The starting design is a 63-residue minibinder set against the edge of a β-sheet in its target, 1,4-dihydroxy-2-naphthoyl-CoA hydrolase from Oscillatoriales. All structures and binding effects here are computed, not measured.

Target sequence: MTDLGYIYKRTIRFQDTDAAGVVYFANILAICHEAYEASLNQAGINLKSFFVNPDFAIPIVHASVDFRFPLFCGDQILIELNSEIINENSFKIQYEIGLDNSNQLIAEAITKHICINPKTRQRQPLPSAIIHWLEKA

Starting design: SLIRGFKVVIFEKDGRVYMRASGIDPMGIAFEAELSYPADDPDIERHAAYLRAGSEKVLASLR

Structure prediction before any mutation:
């Protein structure tokens, strides 16, 4: 795992919570995706051209979340990203989610991503900019 | 999202409840999600209900 050198700070909003006042798993994955986008942006990758690209698409094919404690509206969280190249066509991101004011680990998420050709849907090599991002040059 | 073959499997192991969802997206790419909670989480049944009822739309938003 490579530390991407990015910590994403975020306050849990009312709209992130359900009727019982806790954050759904889907909203945690969405917040992790915000952190993923912020890390790409920090590395100089243009998000518009990345997510709408005629030459490649990098969808998520696996996501997992291990919850340890619930999150409530007003909680201030930190998300730390670590990465691993799986092979020439794929990588994973690990998200460690903790409270800003403690060492308490709230949840851990993992996403696995594959690079495909958008027309043929066949796997293809990761773009060089993405490999440089994953290797933290 | 039009996820084909959407399935949910829920089981308990080692004091945790695991919830696995899988399917195939409109591009034909298989997708899998796995959640786990402490077995004493007071909201287990609600988490499972959300995953079964509407989570395919939310999971697809990550693609």
């Amino acid at each position: 795992m490579t530390d991407l050198g990015y910590i994403y700070k975020r306050t849990i909003r009312f709209q992130d919570t359900d009727a019982a006042g806790v954050v759904y798993f889907a909203n945690i994955l969405a917040i992790c995706h915000e952190a993923y986008e912020a890390s790409l942006n920090q590395a100089g990758i243009n998000l518009k051209s990345f997510f709408v690209n005629p030459d490649f698409a990098i969808p998520i094919v696996h996501a997992s979340v291990d919850f340890r404690f619930p999150l409530f509206c007003g909680d201030q969280i930190l998300i730390e990203l670590n990465s691993e190249i799986i092979n020439e066509n794929s990588f994973k991101i690990q998200y460690e989610i903790g409270l800003d004011n403690s060492n308490q680990l709230i949840a851990e998420a993992i996403t696995k991503h594959i690079c495909i050709n958008p027309k043929t849907r066949q796997r293809q090599p990761l773009p060089s900019a993405i490999i440089h991002w994953l290797e933290k040059a | 999202s039009l996820i084909r073959g959407f399935k949910v499997v829920i089981f308990e192991k080692d004091g945790r409840v695991y919830m696995r969802a899988s399917g195939i997206d409109p591009m034909g790419i298989a997708f899998e999600a796995e959640l786990s909670y402490p077995a004493d989480d007071p909201d287990i049944e609600r988490h499972a209900a959300y995953l079964r009822a509407g989570s395919e739309k939310v999971l697809a938003s990550l693609r």

The binder's third strand extends that sheet, with Glu32, Glu34 and Ser36 making backbone hydrogen bonds to target Val61, Ala63, Val65 and Phe67. Binder Leu35 on this strand and Leu51 on the helix both rest against target Phe25, while binder Arg46 forms a salt bridge with target Asp18. This design is the first reference, and a candidate's changes carry forward only if predicted binding improves.

What does F31Y/S36H do on the binder's pairing strand?

Prediction: binding is essentially unchanged. Unlike Phe31, Tyr31 hydrogen-bonds to target Arg121, but it loses contact with target Ile60. Binder His36 keeps the backbone pairing and leans on target Asp66, where serine made a hydrogen bond. These trades may cancel.

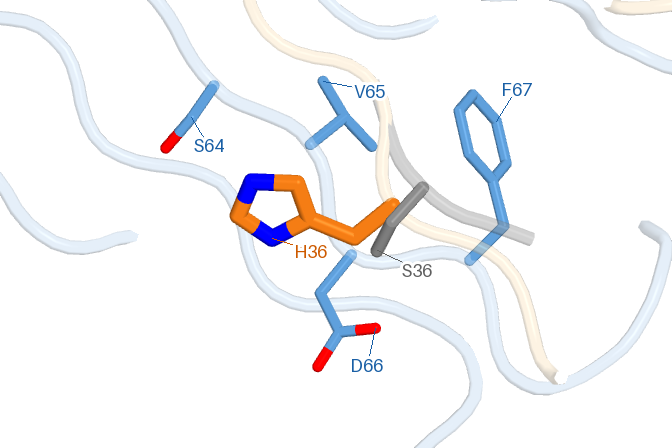
S36H, with the old side chain in gray, the new in orange, and target Ser64, Val65, Asp66 and Phe67 in blue. Here and below, any dashes link polar atoms that lie close in one sampled model; the text counts only contacts that most of the models share.

What about F31Q/E32R, on the same strand?

Prediction: computed binding goes down. Binder Gln31 replaces the ring's packing against target Ile60 with a hydrogen bond to its backbone. Binder Arg32 stays paired but lacks glutamate's hydrogen bond to target His62. Either change could be responsible.

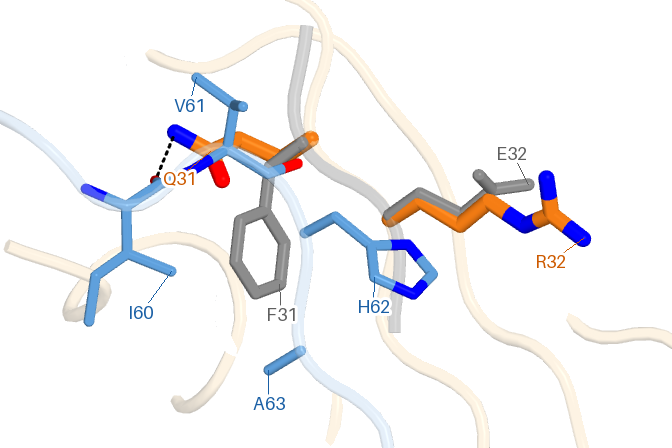
F31Q/E32R beside target Ile60, Val61, His62 and Ala63.

Does L59V, late in the binder's helix, matter?

Prediction: binding stays about level. Neither leucine nor valine holds a lasting contact with the target, which probably explains the tolerance.

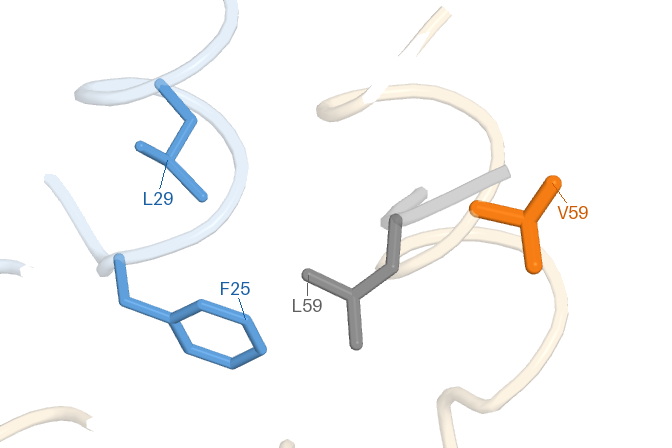
L59V with target Phe25 and Leu29.

What if E34Q removes a charge from the pairing strand?

Prediction: there is no appreciable gain or loss. Binder Gln34 makes the same backbone hydrogen bonds to target Ala63 and Val65 as glutamate, and these need no side-chain charge.

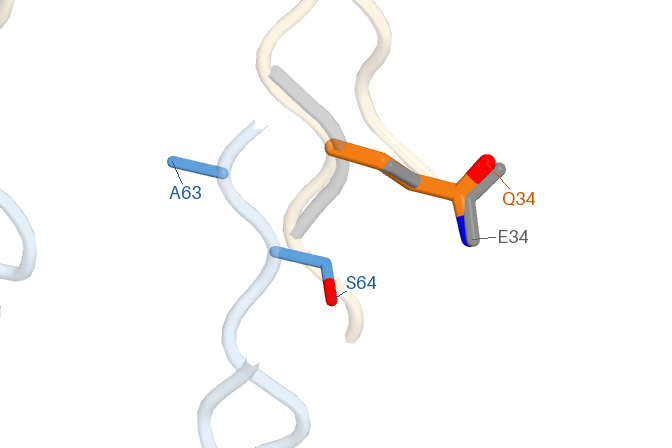
E34Q beside target Ala63 and Ser64.

How does L35F/L62S fare, enlarging a strand residue and shrinking one in the binder's tail?

Prediction: computed binding holds steady. Binder Phe35 keeps leucine's contacts with target Phe25 and Val65 and also reaches Leu29 and Phe67. Binder Ser62 largely gives up leucine's packing against target Leu29 and Ile60.

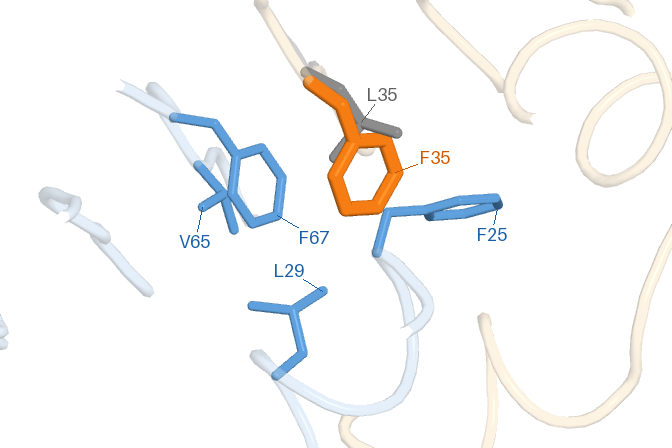
L35F among target Phe25, Leu29, Val65 and Phe67.

And with a different partner change, in P26E/L35F?

Prediction: binding is again about unchanged. Binder loop position 26 has no stable target contact before or after, and Phe35 adds target Leu29. Even with binder Leu62 intact, the larger ring brings no evident advantage.

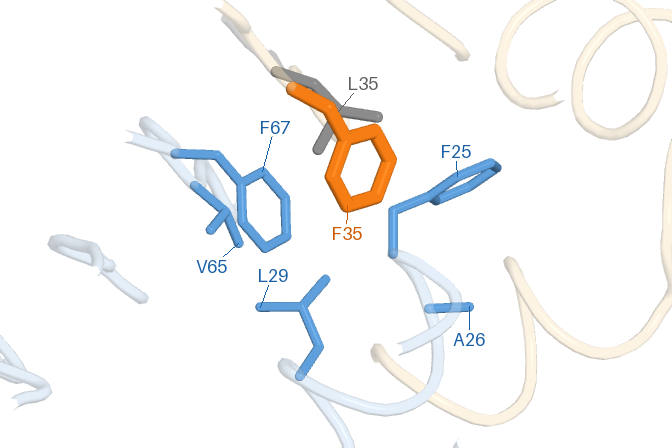
L35F with target Phe25, Ala26, Leu29, Val65 and Phe67.

What happens when L51R puts a charge on the binder's helix?

Prediction: the change is predicted to diminish binding. Arg51 still lies against target Phe25 and adds a backbone hydrogen bond to target Tyr24, but binder Tyr37 and Tyr50 lose their contacts with target Phe67 and Asp18. A charged group probably suits the nonpolar ring of Phe25 less well than leucine does.

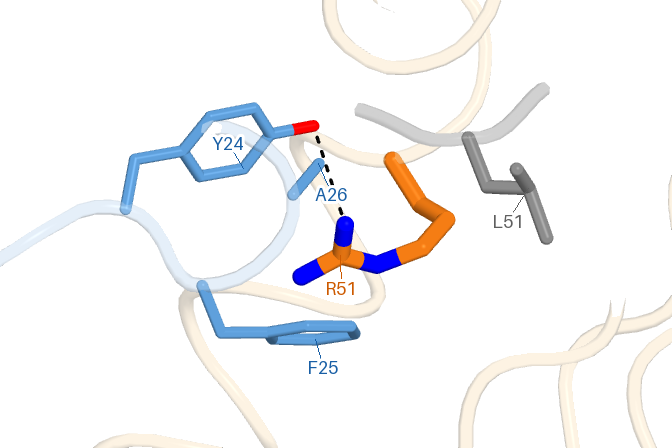
L51R beside target Tyr24, Phe25 and Ala26.

What of Y50Q, one position earlier?

Prediction: computed binding goes up. Binder Tyr50 only rested against target Asp18, whereas Gln50 hydrogen-bonds to it and also touches target Tyr24, as does binder Lys57. An amide plausibly makes a better partner for this acidic loop residue. This candidate becomes the reference.

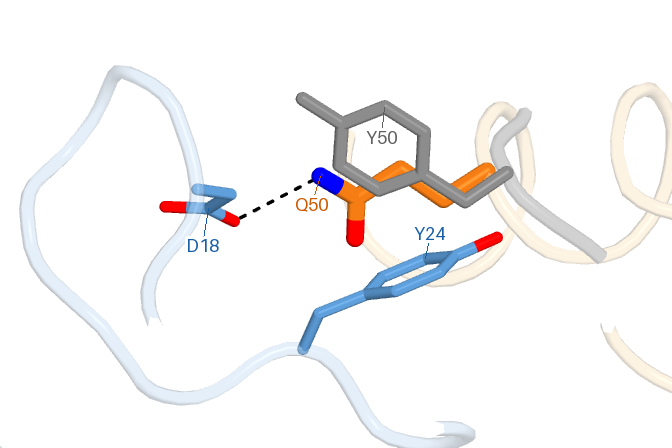
Y50Q with target Asp18 and Tyr24.

With Gln50 in place, what does L51F do?

Prediction: the result is a large predicted gain. Like leucine, binder Phe51 meets target Phe25, and an aromatic ring may fit against it more fully. Elsewhere, binder Phe31 picks up contacts with target Ile60 and Val61, and binder Val58 with target Ala26, though a few others lapse. The reference now carries Y50Q/L51F.

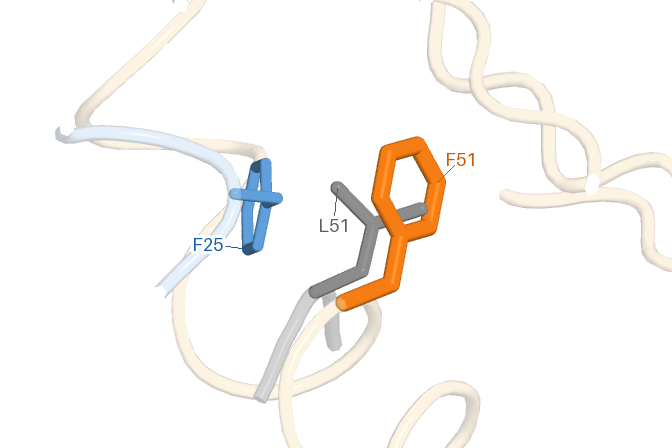
L51F beside target Phe25.

Does S55I, a helical turn further on, make a difference?

Prediction: binding remains much the same. Binder Ser55 only grazes target Phe25, and isoleucine finds no lasting contact, so its added nonpolar surface appears to go unused.

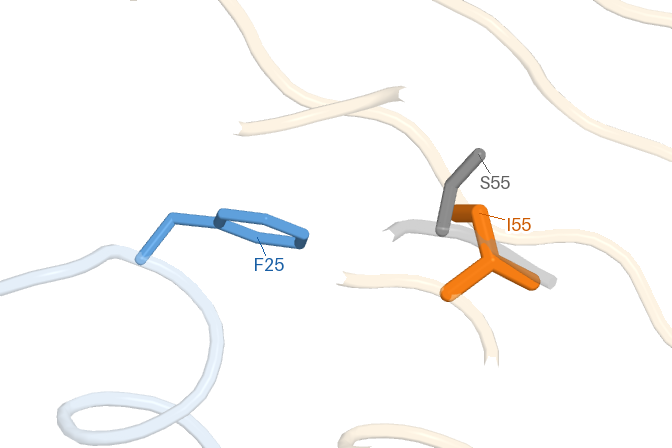
S55I with target Phe25.

How does the pairing strand respond to I29V/L35K?

Prediction: computed binding drops sharply. The candidate cannot be placed reliably on the target, so its contacts are unknown. In the reference, binder Ile29 only skims the target, while Leu35 sits against target Phe25 and Val65. Lysine in that nonpolar patch is the likelier cause, though neither change is tested alone.

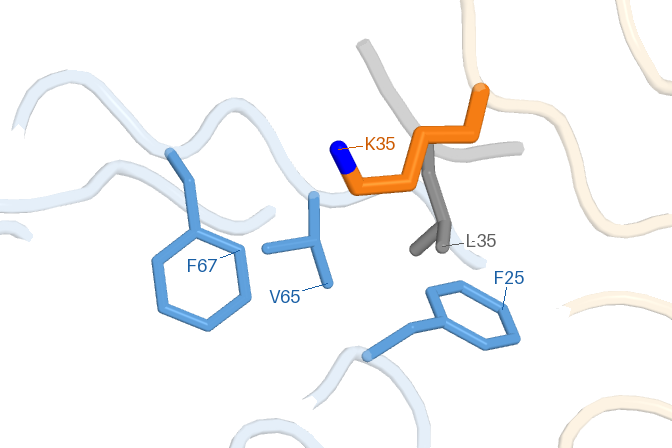
L35K with target Phe25, Val65 and Phe67.

What follows from F51D/L62M, in the helix and tail?

Prediction: this is a large predicted loss. Binder Asp51 stays against target Phe25 and hydrogen-bonds to the backbone there and at Ala26, but offers a charge in place of a ring. Binder Met62 keeps target Ile60 and exchanges Ala63 for Leu29 and His33. Losing the ring may outweigh the new contacts, although methionine could contribute too.

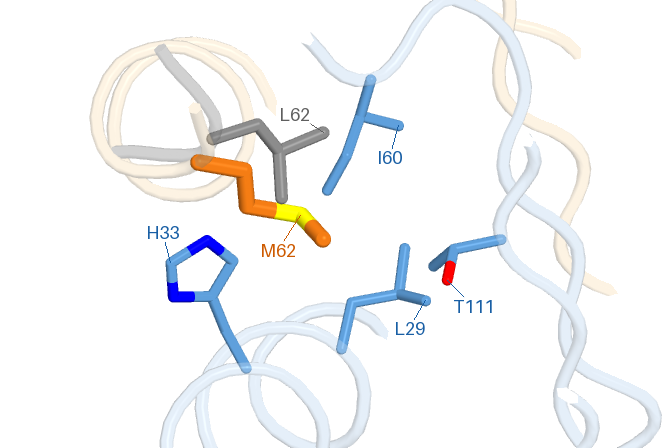
L62M, with the old binder laid onto the new pose, near target Leu29, His33, Ile60 and Thr111.

What does L62Y do by itself?

Prediction: binding is greatly reduced. Binder Leu62 nestles against target Ile60 and Ala63, whereas tyrosine keeps no stable contact. Binder Phe31 also parts from target Ile60 and Val61, and binder Val58 from target Phe25. Since serine was tolerated here alongside L35F, the trouble may be tyrosine's bulk more than leucine's absence.

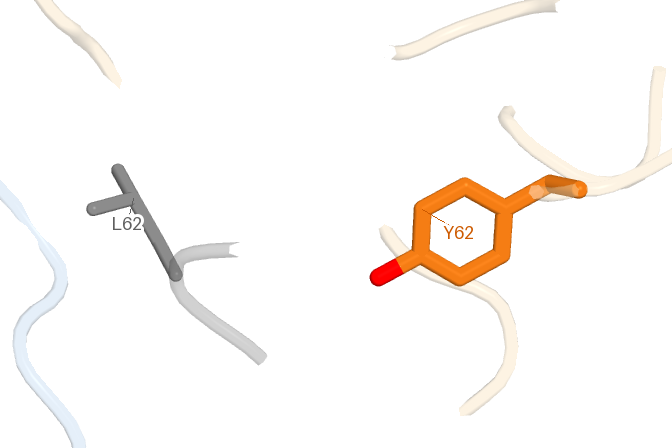
L62Y, with the old binder laid onto the new pose and no target residue near enough to draw.

What if G54N gives a helix glycine a side chain?

Prediction: computed binding goes down. Binder Gly54 only brushes target Tyr24 and Phe25. Asn54 touches and hydrogen-bonds to Tyr24, but binder Val58 loses target Ala26. The added side chain may keep the helix from settling as closely.

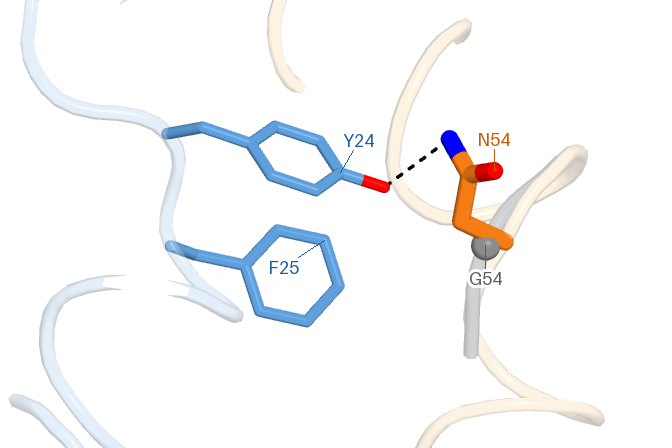
G54N beside target Tyr24 and Phe25.

How does an uncharged polar residue serve in F51N?

Prediction: it is predicted to diminish binding greatly. Binder Asn51 still touches target Phe25, but binder Phe31 and Leu62 lose target Ile60, and binder Glu32 loses its hydrogen bond to target His62. This single change suggests that touching Phe25 is not enough, and that a broad nonpolar surface is what counts.

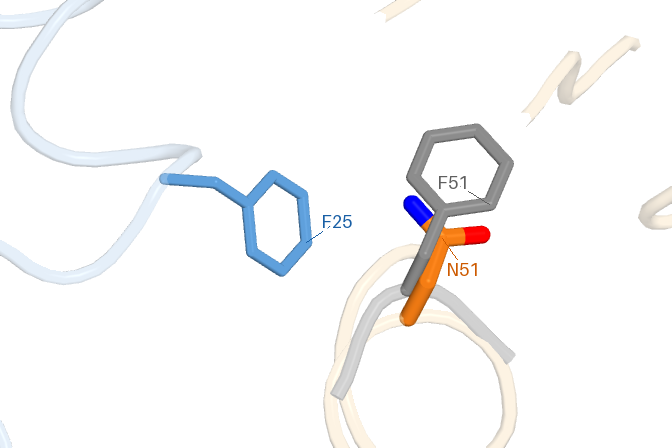
F51N beside target Phe25.

What is the effect of V9T, in the binder's first strand?

Prediction: binding is effectively unchanged. Threonine resembles valine in shape, and neither engages the target consistently.

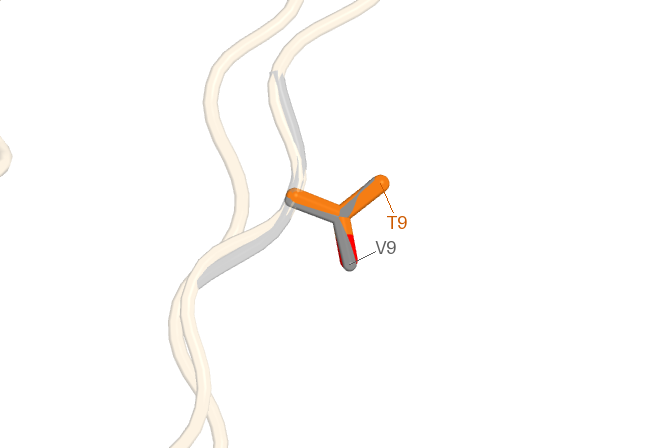
V9T, with no target residue close enough to draw.

What comes of F31K/A33I, on the pairing strand?

Prediction: the pair is predicted to boost binding. Binder Lys31 only grazes target Pro59, Ile60 and Val61, where phenylalanine packed against the latter two. Binder Ile33 brushes target Ala63, as alanine did, and now Phe25 as well. In the tail, binder Arg63 gains a backbone hydrogen bond to target His33, while binder Leu62 loses target Ala63. These contacts do not clearly explain the gain, and neither change can take sole credit. Both carry forward.

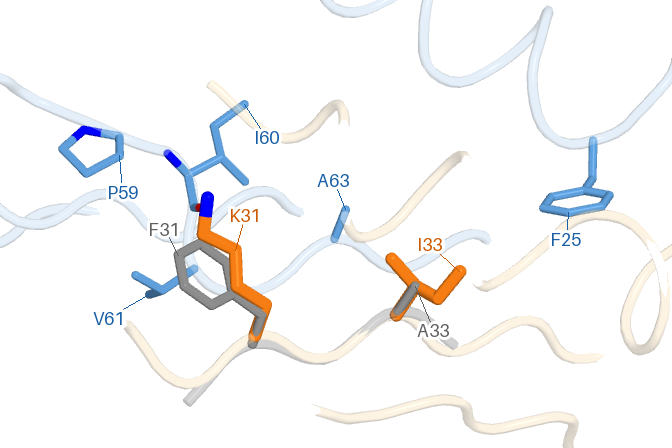
F31K/A33I with target Phe25, Pro59, Ile60, Val61 and Ala63.

That candidate is the best overall. It differs from the start by F31K/A33I/Y50Q/L51F, with a large predicted gain in binding and a confidently modelled interface.

Final design: SLIRGFKVVIFEKDGRVYMRASGIDPMGIAKEIELSYPADDPDIERHAAQFRAGSEKVLASLR

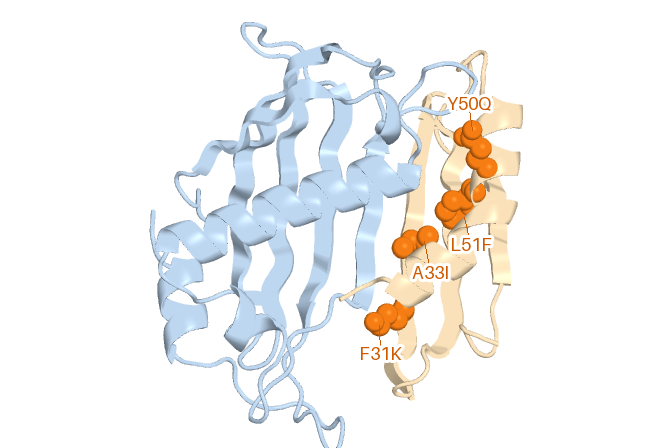
The final complex, with the target in pale blue, the binder in pale orange and the side chains of F31K/A33I/Y50Q/L51F as orange spheres.

What, then, does this target want from a binder? The predictions favor a strand whose backbone, at positions 32, 34 and 36, pairs with the target's edge from Val61 to Phe67. Side chains at 34 and 36 have some freedom, while Glu32, bonded to target His62, seems worth keeping. Around target Phe25 they favor nonpolar binder residues, above all phenylalanine at 51, with leucine or phenylalanine at 35. Toward target Asp18 they favor glutamine at binder position 50, next to the retained Arg46 salt bridge. Binder Lys31 and Ile33 are favored as a pair.

The predictions argue against polar or charged residues at binder position 51, tyrosine in place of Leu62, asparagine in place of Gly54 and, probably, a charge at 35. Near target Phe25, they reward a close nonpolar fit over added hydrogen bonds.